Antibody changes at the surface of a Spiroplasma sugar-phosphate isomerase

The starting design was an antibody Fv directed at an RpiB/LacA/LacB family sugar-phosphate isomerase from Spiroplasma. Nothing here was measured: all structures and binding effects were computational predictions.

Target sequence: MNKKVIAIANDHSASEFRKPIIEYLEQAGYEVLDLGTKDSKPVDYPDFGVKIAKAIVAQKAELGIAICGTGIGISIAANRFHGVRCALVYEEETTRLARQHNNANVIALGARIISSYKAVELVKIFLDTPISSETRHQNRIKKLD

Starting design: VH: QVQLVQSGAEVKKPGSSVKVSCKASGGARQVLSYSWVRQAPGQGLEWMGWISTSIDKTNYAQKFQGRVIITADESSNTAYMELNSLKSEDTAVYYCAKLRMRYTEEDLPILTMFLEIWGQGTMVTVSS VL: DIVLTQTPLSLPVSLGDQASISCRSSQSLVNSEGDNLLHWYLQKPGQSPKLLIYKASNRYSGVPDRFSGSGSGTDFTLKISRVEAEDLGVYFCSQTLNSDAITFGAGTKLELK

Numbering runs sequentially along each chain, not by an antibody scheme. Binder residues carry VH or VL, and all others belong to the target.

CDR-H3 lay along a target strand, with VH M101 and VH Y103 making backbone hydrogen bonds to V32 and, for the tyrosine, D34. Serines from CDR-H1 and CDR-H2 hydrogen-bonded to E31 on that strand. Beside it, VL residues met a helix, forming salt bridges from VL E33 to R18 and from VL K55 to E26. Each step below changed the best design so far, called the baseline.

Step 1. The changes were VH S52N, R100F and Y103D. The serine had grazed E31, the arginine had hydrogen-bonded to the E26 backbone, and the tyrosine had paired with the strand while resting on V32 and L33. The predicted outcome for engagement of the target was a large loss. No reliable pose emerged. An aspartate would cover that hydrophobic patch poorly, although any of the changes could have been responsible.

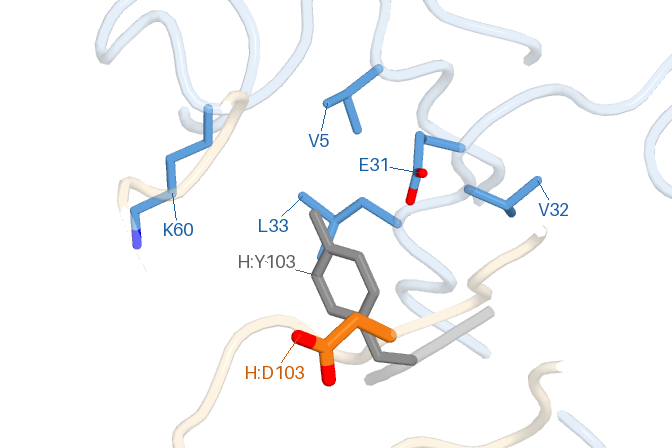
VH Y103D near target V5, V32 and L33, with the old side chain gray, the new one orange and target residues blue. Throughout, dashed lines are the polar contacts of just the one model drawn; some don't hold up in repeat predictions, and the text doesn't count them.

Step 2. VH R29K and E105K were combined with VL N58Q. The arginine had lain against A28 and Y30, bonding to the A28 backbone; the glutamate had rested on L35; the asparagine had brushed E23. In predicted binding, this variant was inferior to the baseline. VH K29 kept the hydrogen bond but not the packing, and VH K105 only grazed L33. Thinner packing at both sites may explain the loss.

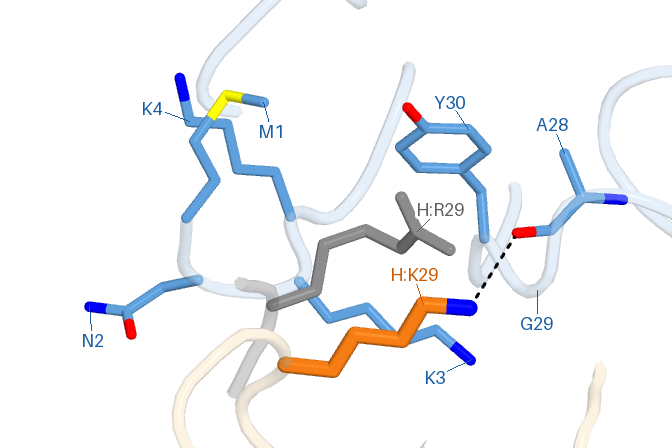
VH R29K beside target K4, A28 and Y30.

Step 3. Next came VH A28G, S33A and S54T. The alanine had no stable contact, while both serines had hydrogen-bonded to E31. The model indicated that this binder should bind far less avidly than the baseline. It could not be placed with confidence. Alanine lacks a hydroxyl and threonine adds a branch beside one, so disturbed bonding to E31 was a plausible cause.

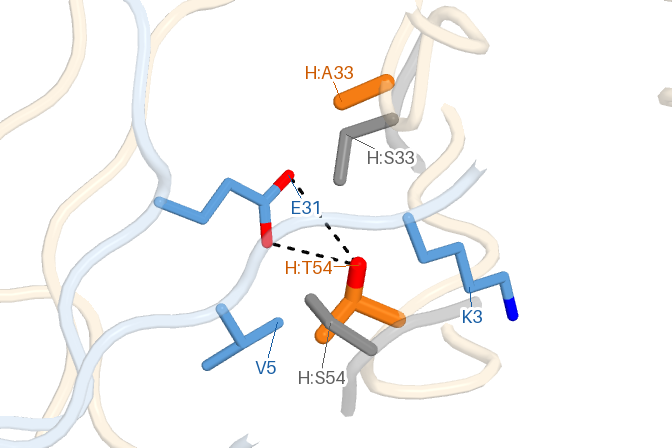
VH S54T and S33A around target K3, V5 and E31.

Step 4. Lysines were introduced by VH S54K, VH F114K and VL N58K. The serine had bonded to E31, the phenylalanine had made no lasting contact, and the asparagine had skimmed E23. With these in place, predicted engagement was much worse than the baseline's. No trustworthy complex formed. Although E31 is acidic, target lysines lie nearby and might repel VH K54; losing the phenylalanine might also have unsettled CDR-H3.

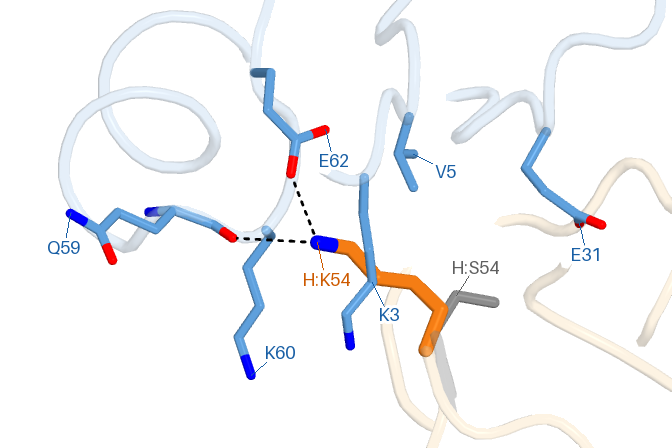
VH S54K near target K3, E31 and K60.

Step 5. This step made VH T53M, K98Y and R102S. The threonine had no steady partner and the lysine had brushed G29. The arginine had lain across I22 and V32, forming salt bridges with E26 and D34. The computed outcome was a severe loss. The pose became uncertain. Serine offers neither arginine's reach nor its charge, a likely but unisolated cause.

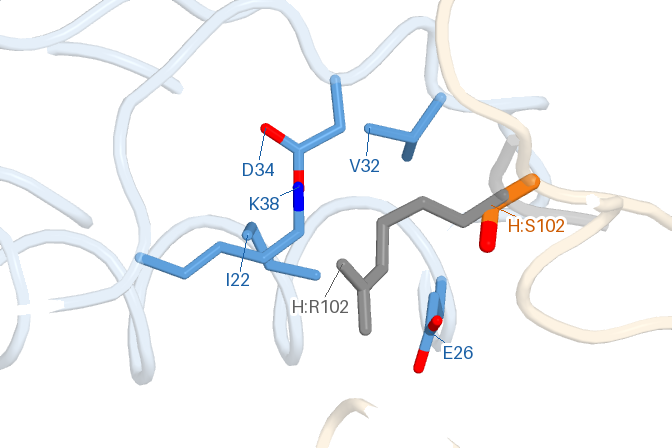
VH R102S among target I22, E26, V32 and D34.

Step 6. The changes were VH L99I, T112L and F114Y. Of the old residues, the leucine had grazed E31, the threonine had hydrogen-bonded to E26, and the phenylalanine had no regular contact. Together they made the binder far inferior to the baseline in predicted binding. No dependable pose resulted. Leucine cannot replace a hydroxyl's bond to a carboxylate, though the other changes may also have distorted the loop.

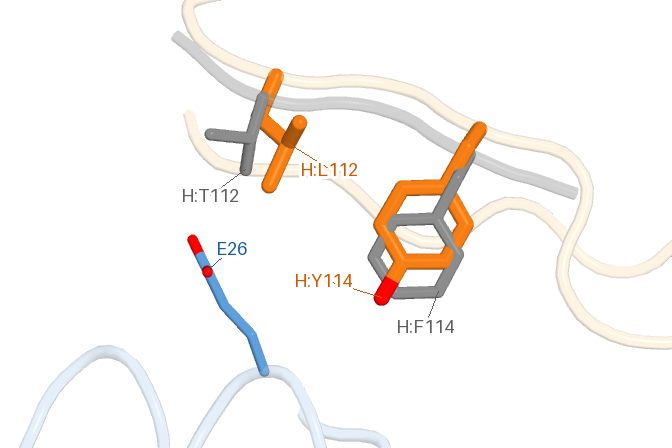
VH T112L and F114Y with target E26.

Step 7. VH S33N and S52T altered serines that had respectively bonded to and brushed E31, while VH R102P replaced the arginine bridging E26 and D34. This binder was expected to bind much less avidly than the baseline. Its placement was unresolved. Proline removes the charge and restricts the backbone between the strand-pairing residues, which could have spoiled their register.

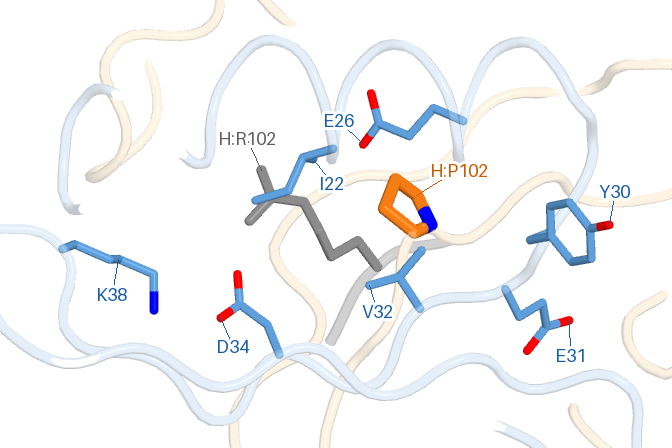
VH R102P, overlaid on the earlier design's pose, near target I22, E26, V32 and D34.

Step 8. VH Q30K, R100W and R102Y came together. The glutamine had lightly met N2 and K4, and both arginines had engaged E26, through its backbone and side chain respectively. With these changes, the target was engaged far worse than by the baseline in the prediction. No convincing arrangement appeared. Bulky, uncharged rings probably suited this acidic patch poorly, but their effects were not separated.

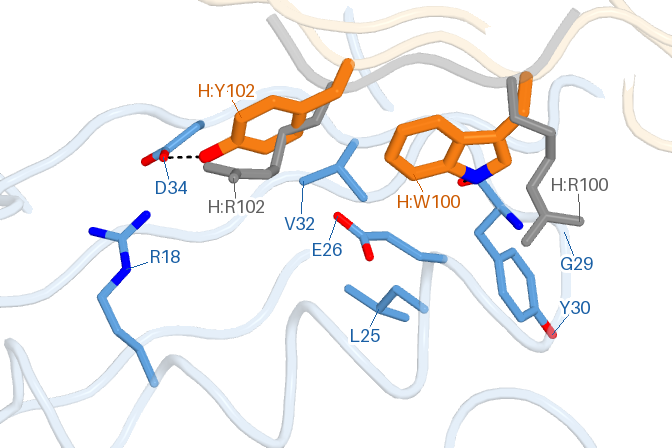
VH R100W and R102Y near target R18, E26, G29 and D34.

Step 9. The single change VH A28D replaced a CDR-H1 alanine that had no persistent target contact. The predicted outcome was an improvement, and this design became the baseline. The aspartate only brushed N2, too little to explain the gain. Attraction to the lysine-rich target N-terminus or a shift in the loop was possible.

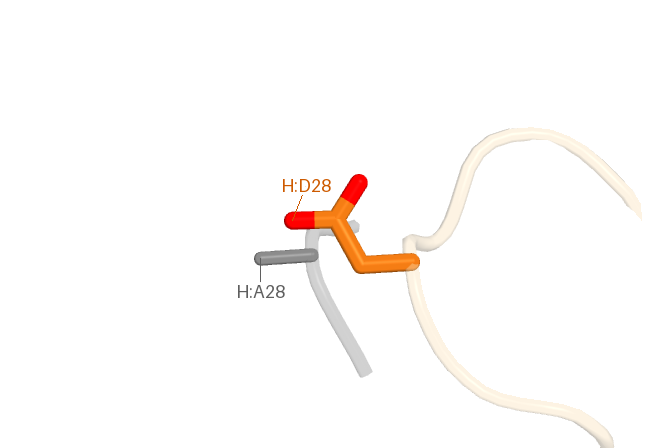
VH A28D, with no target residue close enough to be drawn.

Step 10. VH Y103K, also made alone, replaced the tyrosine that lay on E31, V32 and L33 and paired its backbone with V32 and D34. In terms of predicted binding, it left the binder far inferior to the baseline. No credible pose remained. Lysine can make the same backbone bonds, so the side chain evidently mattered. As with aspartate in step 1, a charged group probably could not replace the ring's packing.

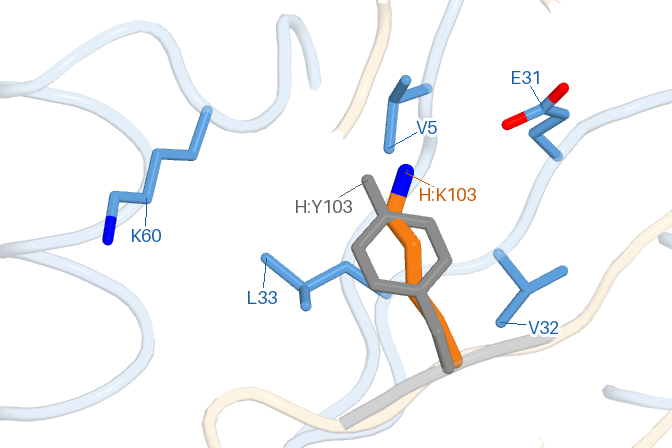
VH Y103K facing target V5, V32, L33 and K60.

Step 11. Arginines were exchanged in VH R100G, VH R102L and VL R59S. In this baseline they had, respectively, bonded to the E26 backbone, formed a salt bridge with D34, and bonded through the main chain to Q27. By prediction, the variant should bind far less avidly than the baseline. It found no settled position. Leucine could preserve some packing but not the salt bridge, and glycine may have loosened the loop.

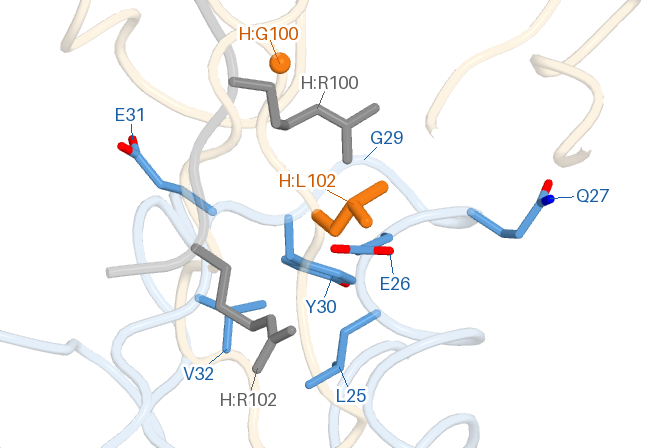
VH R102L and R100G, overlaid on the earlier design's pose, beside target E26, G29 and V32.

Step 12. VH K98R and E105Y accompanied VL Y54F. The lysine had skimmed G29, the glutamate now had a salt bridge to K60, and the framework tyrosine had hydrogen-bonded to Q27. Modelled engagement was worse than the baseline's. VH R98 still skimmed G29, VH Y105 lay against L33, L35 and K60, and VL F54 rested on E26 and Q27. The added packing apparently did not repay the lost polar bonds.

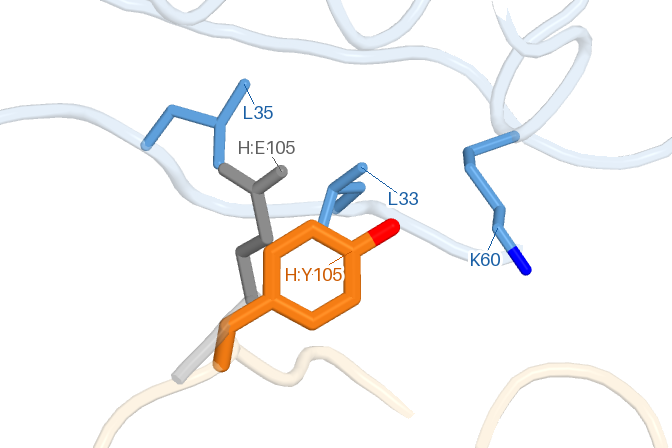
VH E105Y against target L33, L35 and K60.

Step 13. The changes were VH L32S, T104E and L111H. The leucines had rested on K4 and E31 and on D34 and K38, respectively, while the threonine had grazed L33, D34 and K38. The predicted outcome was a heavy loss. The binder could not be reliably positioned. Likely contributors were lost nonpolar packing and a new negative charge near D34.

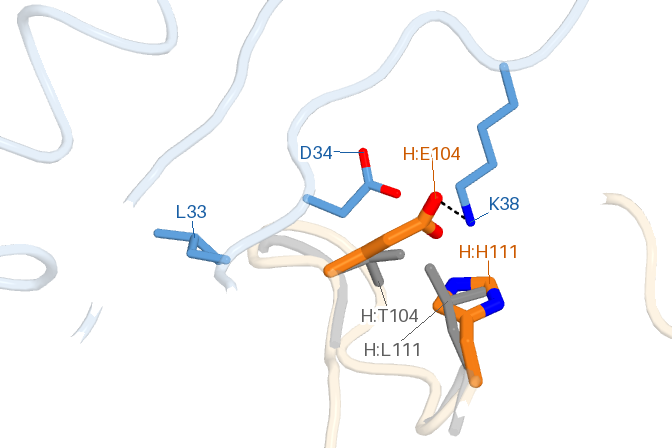
VH T104E and L111H near target L33, D34 and K38.

Step 14. VH D28T, R29G and L115I were tried together. The aspartate had brushed N2, the arginine now lay against K4 and Y30, and the leucine had no stable contact. Predicted binding was about on par with the baseline, which was retained. VH T28 and G29 each grazed K4, and VH I115 gained no contact. The arginine's packing thus seemed dispensable in this combination.

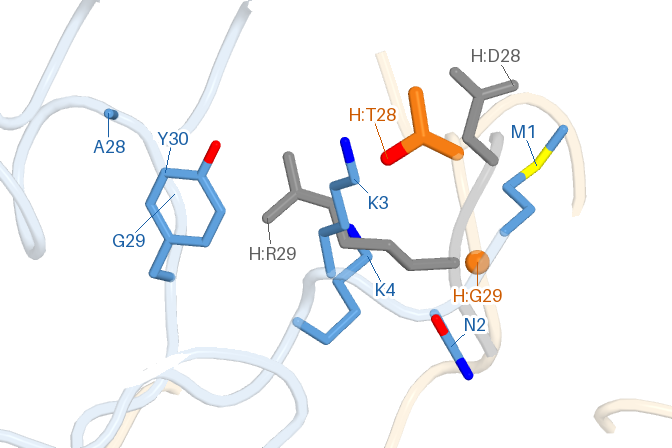
VH R29G and D28T near target N2, K4 and Y30.

Step 15. VH D28T and R29G again replaced the residues near N2, K4 and Y30, now alongside VH T53L, whose threonine had no steady partner. This binder was predicted to bind less avidly than the baseline. VH T28 and G29 only skimmed the target's N-terminus, and VH L53 made no lasting contact. Comparison with step 14 suggested that VH T53L hurt or VH L115I had compensated; the contacts did not settle which.

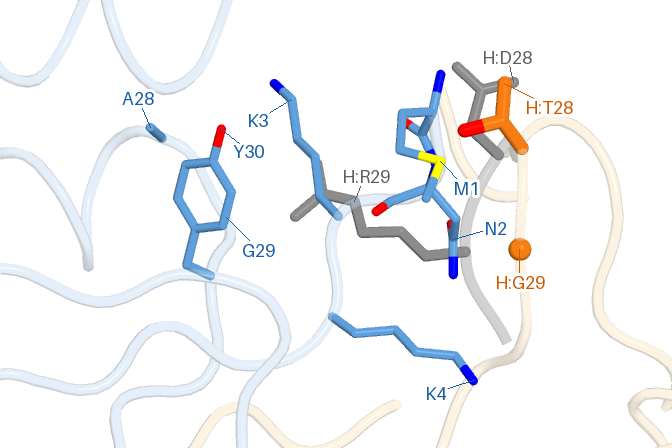
VH R29G and D28T beside target M1, N2 and K4.

Step 16. VH Q30S and V31S were joined by VL E33D. The glutamine had brushed N2 and K4, the valine had no regular contact, and the glutamate had lain against K38, close to the like-charged D34. With these in place, predicted engagement was better, and all were carried into a new baseline. VL D33 kept the same neighbors, VH S31 grazed E31, and VL S32 gained a hydrogen bond to K38, while VH R29 lost its packing. Small adjustments of the loops may have helped, but no change could be singled out.

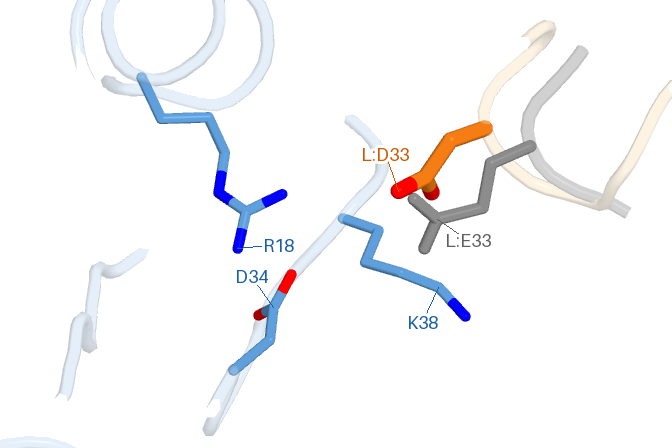
VL E33D among target R18, D34 and K38.

Step 17. VH D28T and R100N were combined with the reversion VL D33E. The VH aspartate had skimmed N2, K3 and K4, the arginine had bonded to the E26 backbone and rested on G29, and the VL aspartate had lain against K38. The computed outcome was an improvement, giving a new baseline. VH N100 kept the backbone bond, so that bond did not require a positive charge. VL E33 formed a salt bridge with R18, and hydrogen bonds appeared from VH S33 to E31 and from VH K98 to the G29 backbone. These plausibly outweighed the lost bond from VL S32 to K38, though the credit could not be divided.

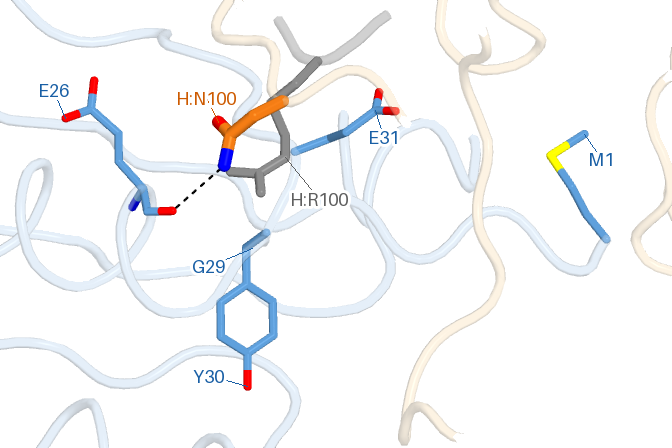
VH R100N near target E26, G29 and Y30.

The step 17 design was the best overall, with a confidently modelled interface and predicted binding far better than the start's. It carried VH A28T, Q30S, V31S and R100N, while VL had returned to its original sequence.

Final design: VH: QVQLVQSGAEVKKPGSSVKVSCKASGGTRSSLSYSWVRQAPGQGLEWMGWISTSIDKTNYAQKFQGRVIITADESSNTAYMELNSLKSEDTAVYYCAKLNMRYTEEDLPILTMFLEIWGQGTMVTVSS VL: DIVLTQTPLSLPVSLGDQASISCRSSQSLVNSEGDNLLHWYLQKPGQSPKLLIYKASNRYSGVPDRFSGSGSGTDFTLKISRVEAEDLGVYFCSQTLNSDAITFGAGTKLELK

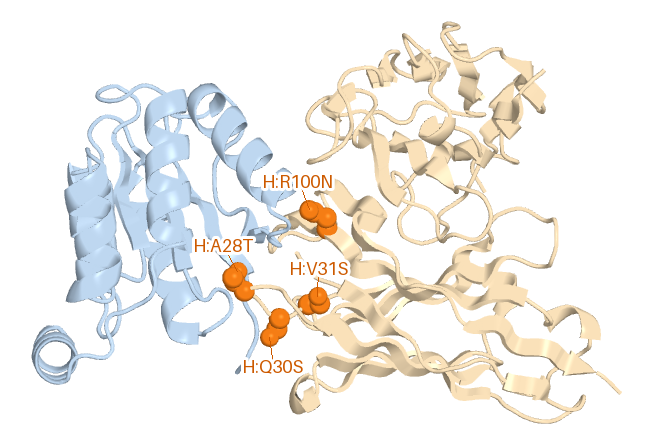
The whole final complex, with the target pale blue, the binder pale orange and side chains that differ from the start as orange spheres.

Overall, the predictions favored keeping CDR-H3 backbone-paired with target V32 and D34, with an aromatic side chain at VH 103 covering V5, V32 and L33. They favored arginine at VH 102, reaching across I22 and V32 to D34, and a hydrogen-bond donor such as asparagine at VH 100 for the E26 backbone. Around this core, the preferred designs held serines at VH 33 and 54 for E31 and leucines at VH 32 and 111 for packing. They also paired VH E105 with K60, VL E33 with R18, VL K55 with E26 and the VL Y54 hydroxyl with Q27. The room for variation lay mainly at VH 28 to 31, where small polar residues at 28, 30 and 31 were accepted.

The clearest thing to avoid was lysine in place of VH Y103. On the weaker evidence of grouped changes, the predictions also disfavored replacing VH R102, putting aromatic rings or glycine at VH 100, altering the serines that held E31, and trading polar bonds at the rim for extra packing.